User: The target is a surface-adhesin protein E-like domain-containing protein from Burkholderiaceae: MKRSALAGAMLAFMINGACAANWTTLIEGSTTAVYVDTSSVVHDKNLTRTRVRVVFGDPQPYSAPFPTKSMVSLWSFNCADKTWSMGETTMVGTAPGEVSVSPEYPDDYDNVVPDSMQKLVMDYVCKKS
The starting minibinder is: MKLKRRRRNFSAKGPIDVLIYDRYVFYVNLLTGEASLYDRKTMKLLAREIVDPDDPEAGFERMRAEVEA

In silico complex, binder last:
């Protein structure tokens, strides 16, 4: 059924395209995967902000009232000082309805530590900043 | 030394617990217990040891005392 299949595929593609972010993979390990939405990167003086998606192999305890399987978070970097903050974060668990949104502390900047995922994201987004 | 901030974070090797103090940055891999102590101003590595990941503040105090001796 070319008529129905083509129409369905076109509609699904158009809907998906309208909602798509541009997720770039920074790391995909068995324990942790990290993606940056490169369409969300904003440079504002010494600050660079971006949405980051983190996916865990095993759900992790964090700030939600359930173990978190994945999260999308607004990370802000001071590229000159090598510091970062965590802004609004959406945490998703493994069971239906396990979604939690937290504002976090977007104004509180901490040192980016060398072994962290923040180091990888900072190195990626602060390039040419 | 007074803990200023404690934040769960993540590395390629799994979750880490980051403790920020006035003069130091300290973090522990929660799977292996590997702890790293850095000078906060310079971010130079001062020490790396295995600690109890369930009691990172005790690990910090021991490692801090060692580097300050």
């Amino acid at each position: 059924m070319k008529r129905s299949a083509l129409a369905g595929a076109m509609l699904a593609f158009m809907i998906n395209g309208a909602c798509a972010a541009n997720w770039t993979t920074l790391i995909e390990g068995s324990t942790t995967a990290v993606y940056v939405d490169t369409s969300s990167v904003v440079h504002d003086k010494n600050l660079t902000r971006t949405r980051v998606r983190v996916v865990f192999g095993d759900p992790q305890p964090y700030s939600a009232p359930f173990p978190t399987k994945s999260m999308v978070s607004l990370w802000s970097f001071n590229c000159a000082d090598k510091t970062w903050s965590m802004g609004e974060t959406t945490m998703v668990g493994t069971a239906p309805g396990e979604v939690s949104v937290s504002p976090e502390y977007p104004d509180d900047y901490d040192n980016v530590v060398p072994d962290s995922m923040q180091k990888l994201v900072m190195d990626y987004v602060c390039k040419k900043s | 030394m007074k803990l200023k901030r404690r934040r769960r974070n993540f590395s390629a090797k799994g979750p880490i617990d980051v403790l920020i103090y006035d003069r130091y940055v300290f973090y522990v891999n929660l799977l292996t217990g590997e702890a790293s102590l850095y000078d906060r101003k310079t971010m130079k590595l001062l020490a790396r040891e295995i600690v109890d990941p369930d009691d990172p503040e005790a690990g910090f105090e021991r490692m801090r005392a060692e580097v300050e001796a």
Where do they meet?

Model: The site consists largely of target loops, especially Gln60 to Tyr62 and Asp108 to Ser116. The binder's first strand sets Arg5 and Arg7 against acidic target residues and Phe10 against a hydrophobic patch, while its other strands face target Asn111 to Asp115. All structures and binding outcomes here are model predictions, not assay measurements.

User: What does N9I do to the binder?

Model: The modelled interaction gets stronger, so this becomes the best design so far. On the first strand, Asn9 hydrogen-bonds to target Gln118, whereas isoleucine rests against both Gln118 and Trp84. Covering that aromatic ring probably outweighs the lost polar contacts, including binder Arg8's bond to the target Pro61 backbone.

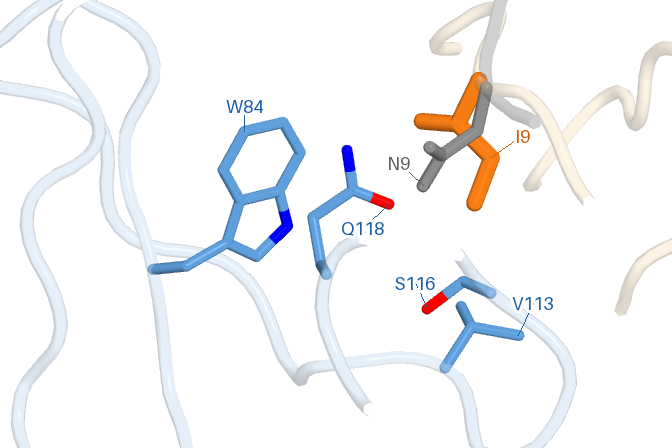
N9I near target Trp84 and Gln118, with the old side chain gray, the new one orange and target residues blue. Dashes in these pictures mark polar contacts in a single prediction; the discussion ignores those that don't recur across predictions.

User: What about adding F10Y + I16V + Y38M?

Model: Computed binding drops sharply, and no reliable pose emerges. The substitutions add a hydroxyl at target Phe56 and Tyr62 and remove the ring lying on target Pro114, but their effects cannot be separated.

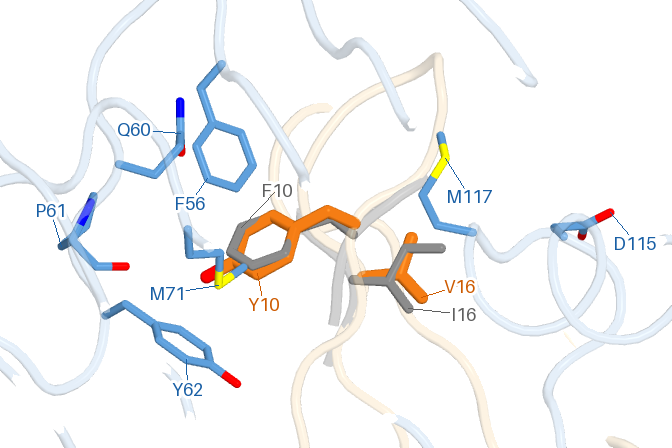
F10Y and I16V, laid onto the earlier pose, near target Phe56, Tyr62 and Met117.

User: And N29Y?

Model: This mutant is predicted to bind far better and is carried forward. Asn29, on the third strand, has no lasting target contact, and tyrosine only grazes target Asp115. So little contact does not explain so large a gain.

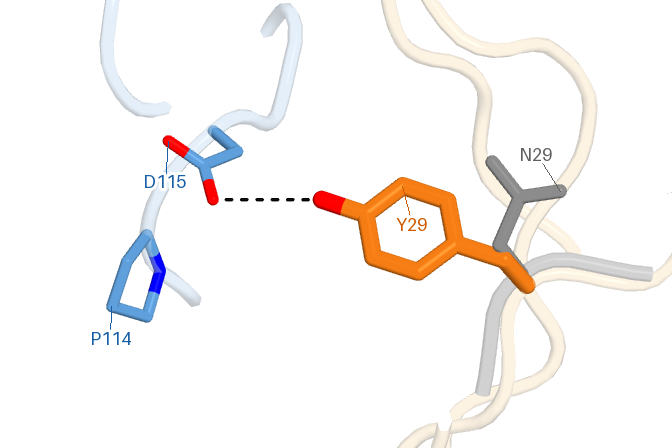
N29Y beside target Pro114 and Asp115.

User: How does F10V + A12R + P15L compare?

Model: It is about level by the score and is not kept. Valine retains target Phe56 and Met117 but loses Gln60, Tyr62 and Met71. Meanwhile, binder Arg12 reaches target Ile27 and Met117, and binder Leu15 meets target Pro61 and Tyr62, possibly compensating.

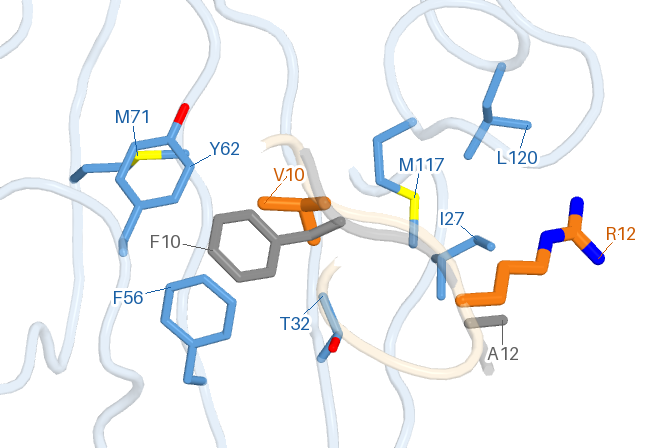
F10V and A12R among target Ile27, Phe56 and Met117.

User: What happens with Y38H?

Model: The modelled interaction gets much weaker. Tyr38, on the fourth strand, lies against target Pro114, while histidine finds no stable partner. Aromatic rings stack well on proline, and the smaller, more polar histidine seems a poor replacement.

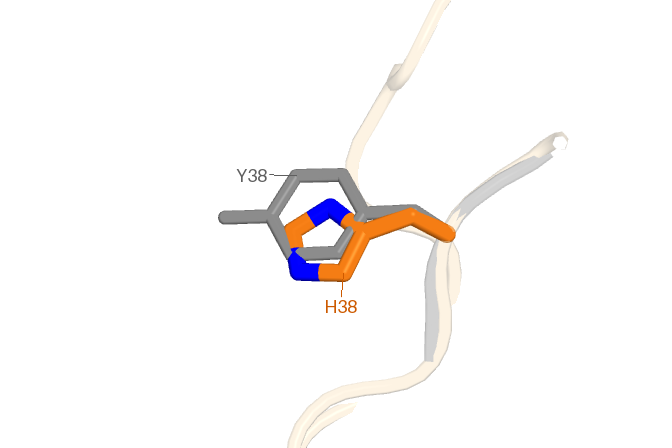
Y38H, with the old binder laid onto the new pose and no target residue near enough to draw.

User: And V25T?

Model: Computed binding goes down steeply. Valine on the third strand presses against target Asn111, which threonine only brushes. The two have similar shapes, so exchanging a methyl for a hydroxyl is the likely cost.

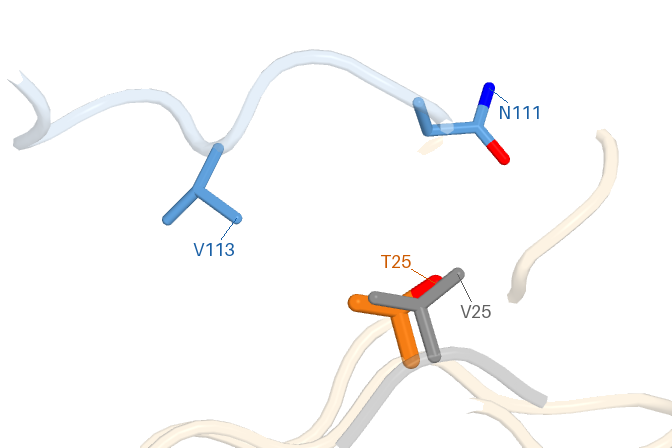
V25T near target Asn111 and Val113.

User: What does I20K do?

Model: It is predicted to bind worse. On the second strand, packing against target Asp110 gives way to a salt bridge with it, while binder Arg40 loses its backbone bond to target Asn111. An exposed charge pair apparently fails to repay the lost fit.

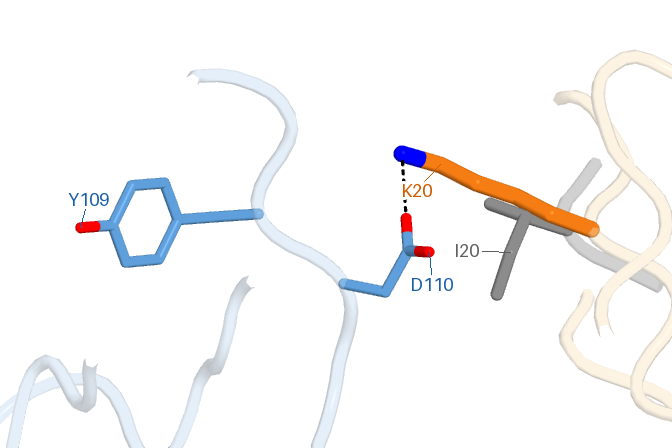
I20K beside target Tyr109 and Asp110.

User: How about R5K + R8I + V18D?

Model: This mutant is far inferior by the score. Lysine preserves the salt bridges to target Asp108 and Asp110, but binder Ile8 scarcely reaches target Tyr62, and binder Asp18 hardly meets target Val113. A charge beside valine is plausibly costly, though no substitution is isolated.

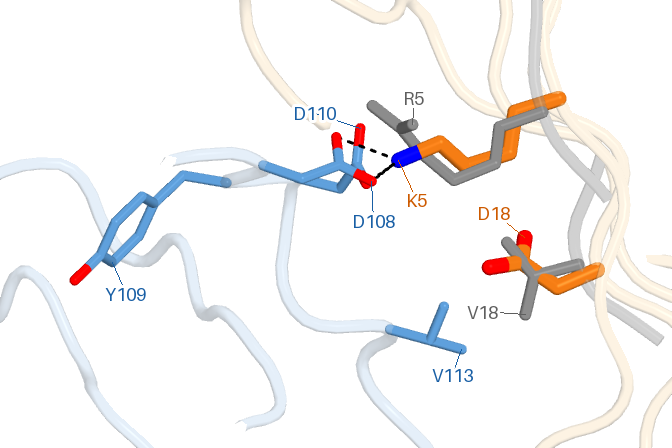
R5K and V18D near target Asp108, Asp110 and Val113.

User: And F10L + R40L + M43L?

Model: It is predicted to bind much worse, with no dependable pose. The substitutions disturb both the hydrophobic patch and the binder loop facing target Asn111, so the cause is unclear.

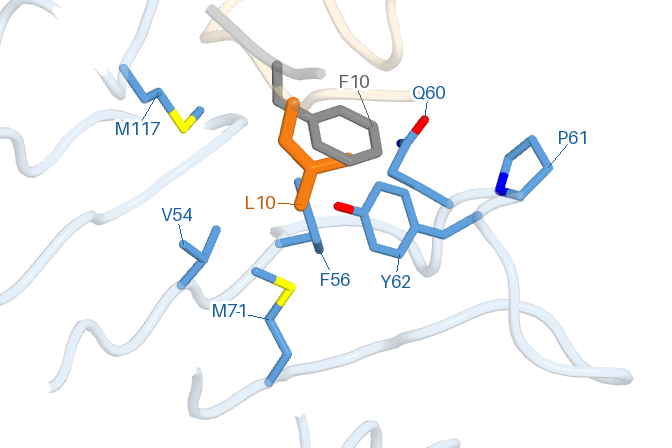
F10L among target Phe56, Tyr62 and Met71.

User: What about F10I alone?

Model: The modelled interaction weakens greatly. Isoleucine still touches target Phe56 and Met117 but loses Gln60, Tyr62, Met71 and the backbone bond to Met117. Hydrophobicity alone seems insufficient without the ring's reach, consistent with neighbouring substitutions having compensated for valine earlier.

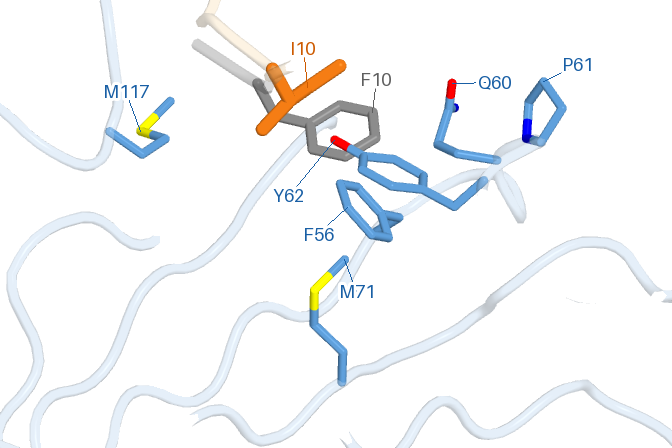
F10I near target Phe56, Tyr62 and Met117.

User: How does R5Y + F10L + R40K fare?

Model: Computed binding falls heavily, and the pose is uncertain. Tyrosine cannot form Arg5's salt bridges to target Asp108 and Asp110, and the ring at binder position 10 is gone. Either could contribute.

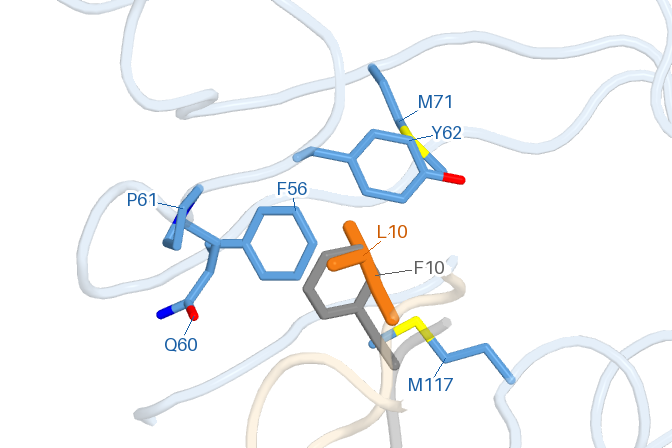
F10L beside target Phe56, Gln60 and Met117.

User: And R7H + Y29R + Y38V?

Model: It is much inferior by the score, with no trustworthy pose. It removes the arginine that lies on target Trp84 and pairs with Asp110, along with tyrosines facing target Asp115 and Pro114. Their individual costs are unknown.

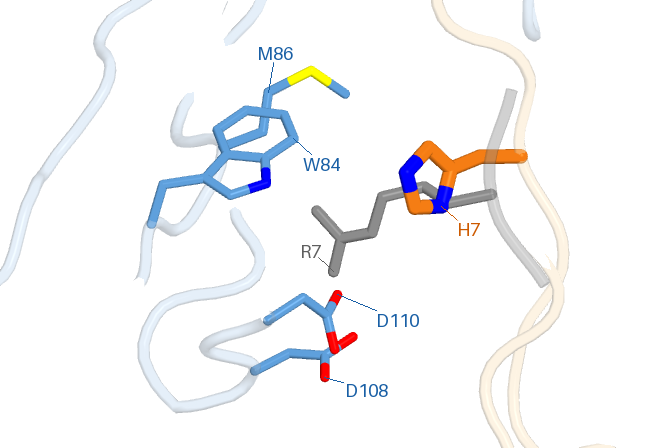
R7H near target Trp84, Asp108 and Asp110.

User: What does R8F + F10L + A12H give?

Model: The modelled interaction is far weaker. Binder Phe8 keeps contact with target Tyr62, and binder His12 gains a backbone bond to target Thr31. However, leucine loses target Gln60, Met71 and the Met117 backbone bond, which may matter more.

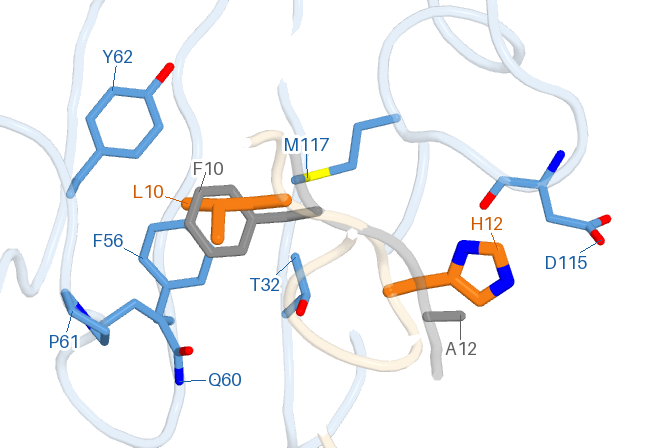
F10L and A12H near target Phe56, Tyr62 and Met117.

User: And F10E + Y38V + R40D?

Model: Computed binding goes far down, without a credible pose. Two aromatic contacts are removed, and two negative charges approach an already acidic site. Any of these could hurt.

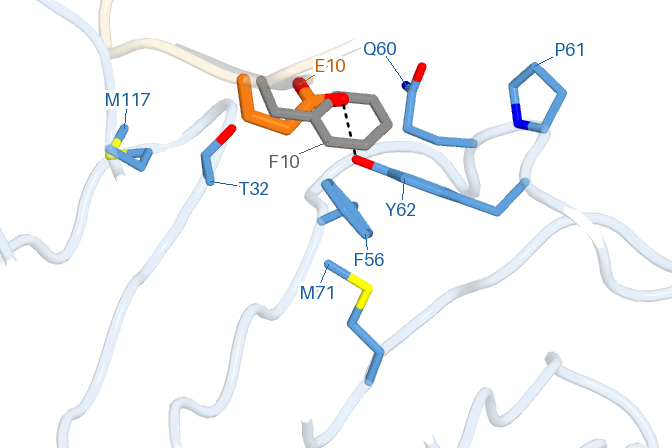
F10E among target Phe56, Tyr62 and Met71.

User: What about R40H?

Model: It is predicted to bind far worse. Arg40, in a binder loop, hydrogen-bonds through its backbone to target Asn111. Histidine makes only glancing contact, perhaps because its ring shifts the loop.

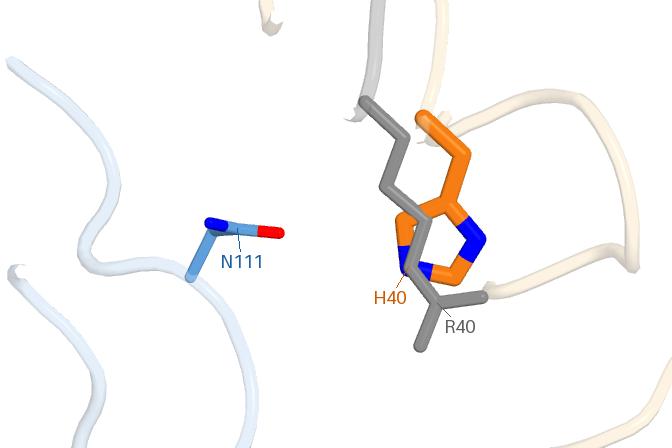
R40H beside target Asn111.

User: And R40Q?

Model: Computed binding is essentially unchanged, so the best design so far stays. Glutamine retains the backbone bond to target Asn111 and adds another hydrogen bond there. This suggests the backbone contact matters more than the positive charge.

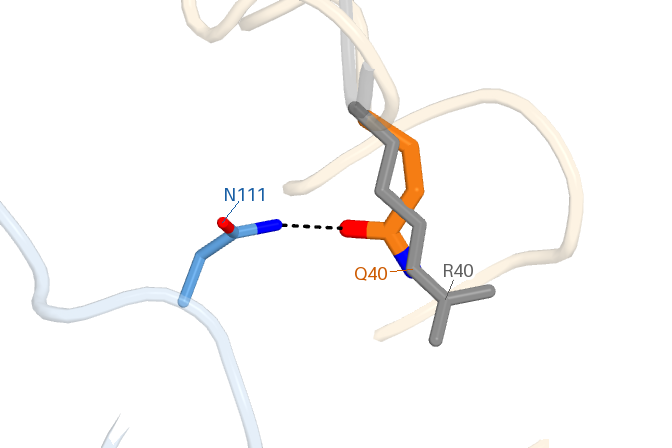
R40Q beside target Asn111.

User: How does R5K + R8I + A12N do?

Model: The modelled interaction gets much weaker. Binder Lys5 keeps its salt bridges and binder Asn12 gains a backbone bond to target Thr31, but binder Ile8 largely loses target Tyr62. Both mutants containing R5K + R8I fare badly, casting suspicion on that pair.

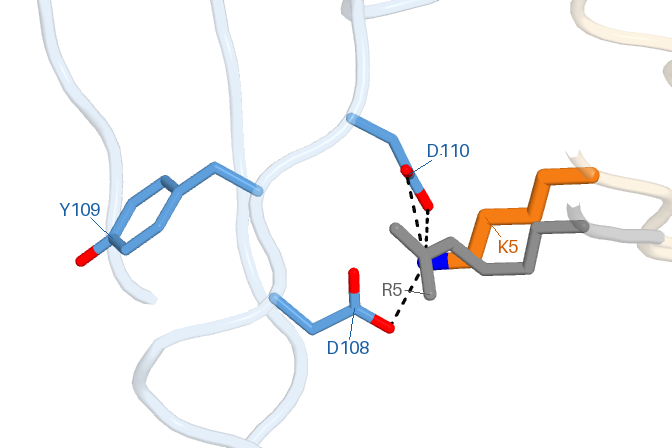
R5K near target Asp108 and Asp110.

User: What about K4I + K13R + I16M?

Model: It is superior by the score and becomes the best design so far. None of the old residues holds a steady target contact, and of the new ones only Met16, on the second strand, skims target Val113 and Pro114. The contacts leave this gain unexplained.

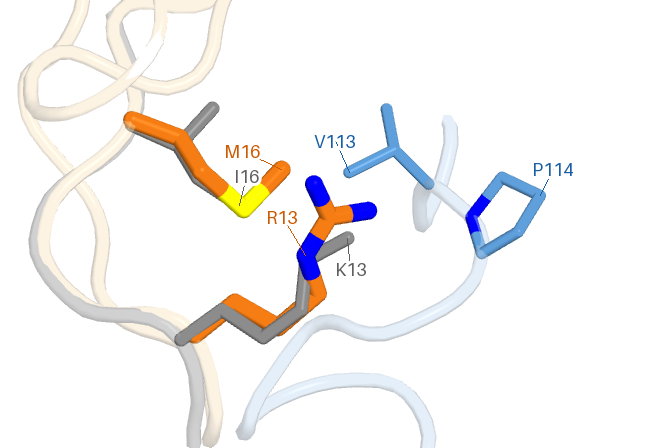
I16M and K13R, with target Val113 and Pro114.

User: And A12L + Y27K + R40A?

Model: Computed binding goes up, and the mutant is kept. Where loop residue Ala12 only grazes the target, leucine nestles against its hydrophobic Ile27 and Met117 and makes a backbone bond to Thr31. Binder Lys27 keeps contact with target Val113 and adds a bond to the Pro114 backbone, while binder Ala40 preserves the backbone bond to target Asn111. No single substitution can take the credit.

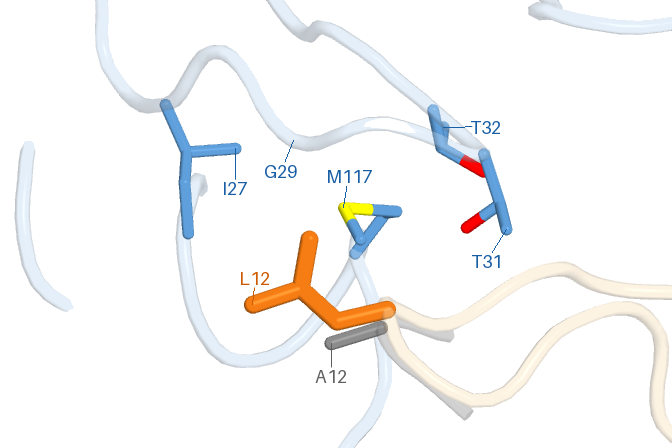
A12L near target Ile27, Thr31 and Met117.

User: Which design is best overall?

Model: The one carrying K4I + N9I + A12L + K13R + I16M + Y27K + N29Y + R40A, which is predicted to bind far better than the start, with a confidently modelled interface.
Its sequence is: MKLIRRRRIFSLRGPMDVLIYDRYVFKVYLLTGEASLYDAKTMKLLAREIVDPDDPEAGFERMRAEVEA

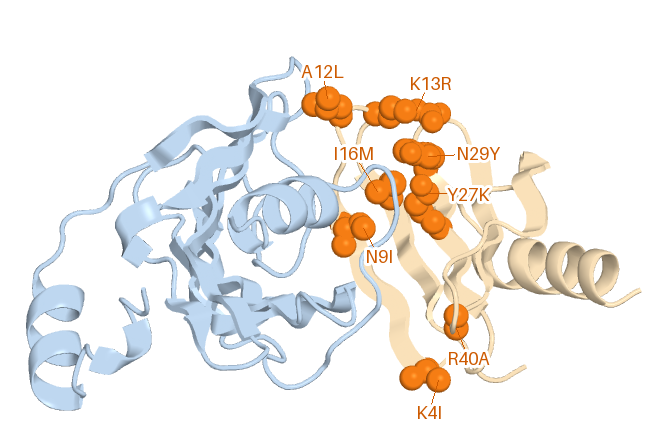
The final complex, with the target pale blue, the binder pale orange and side chains that differ from the start as orange spheres.

User: What does this target want from a binder?

Model: The predictions favor phenylalanine at binder position 10, spanning target Phe56, Gln60, Tyr62 and Met71 while its backbone pairs with Met117. Beside it, they favor isoleucine at 9 against target Trp84 and, less certainly, leucine at 12 against target Ile27. The arginines at 5, 7 and 8 stay, the first two pairing with target aspartates, though none is tested alone.

Along the target loop from Asp110 to Asp115, the predictions favor nonpolar binder residues at 20, 25 and probably 18, with tyrosines at 38 and 29, the latter hydrogen-bonding to target Asp115 in the final model. Binder position 40 appears to need a side chain that preserves its backbone bond to target Asn111. They disfavor histidine at 38 or 40, polar replacements at 20 or 25, and shrinking Phe10 without compensating contacts.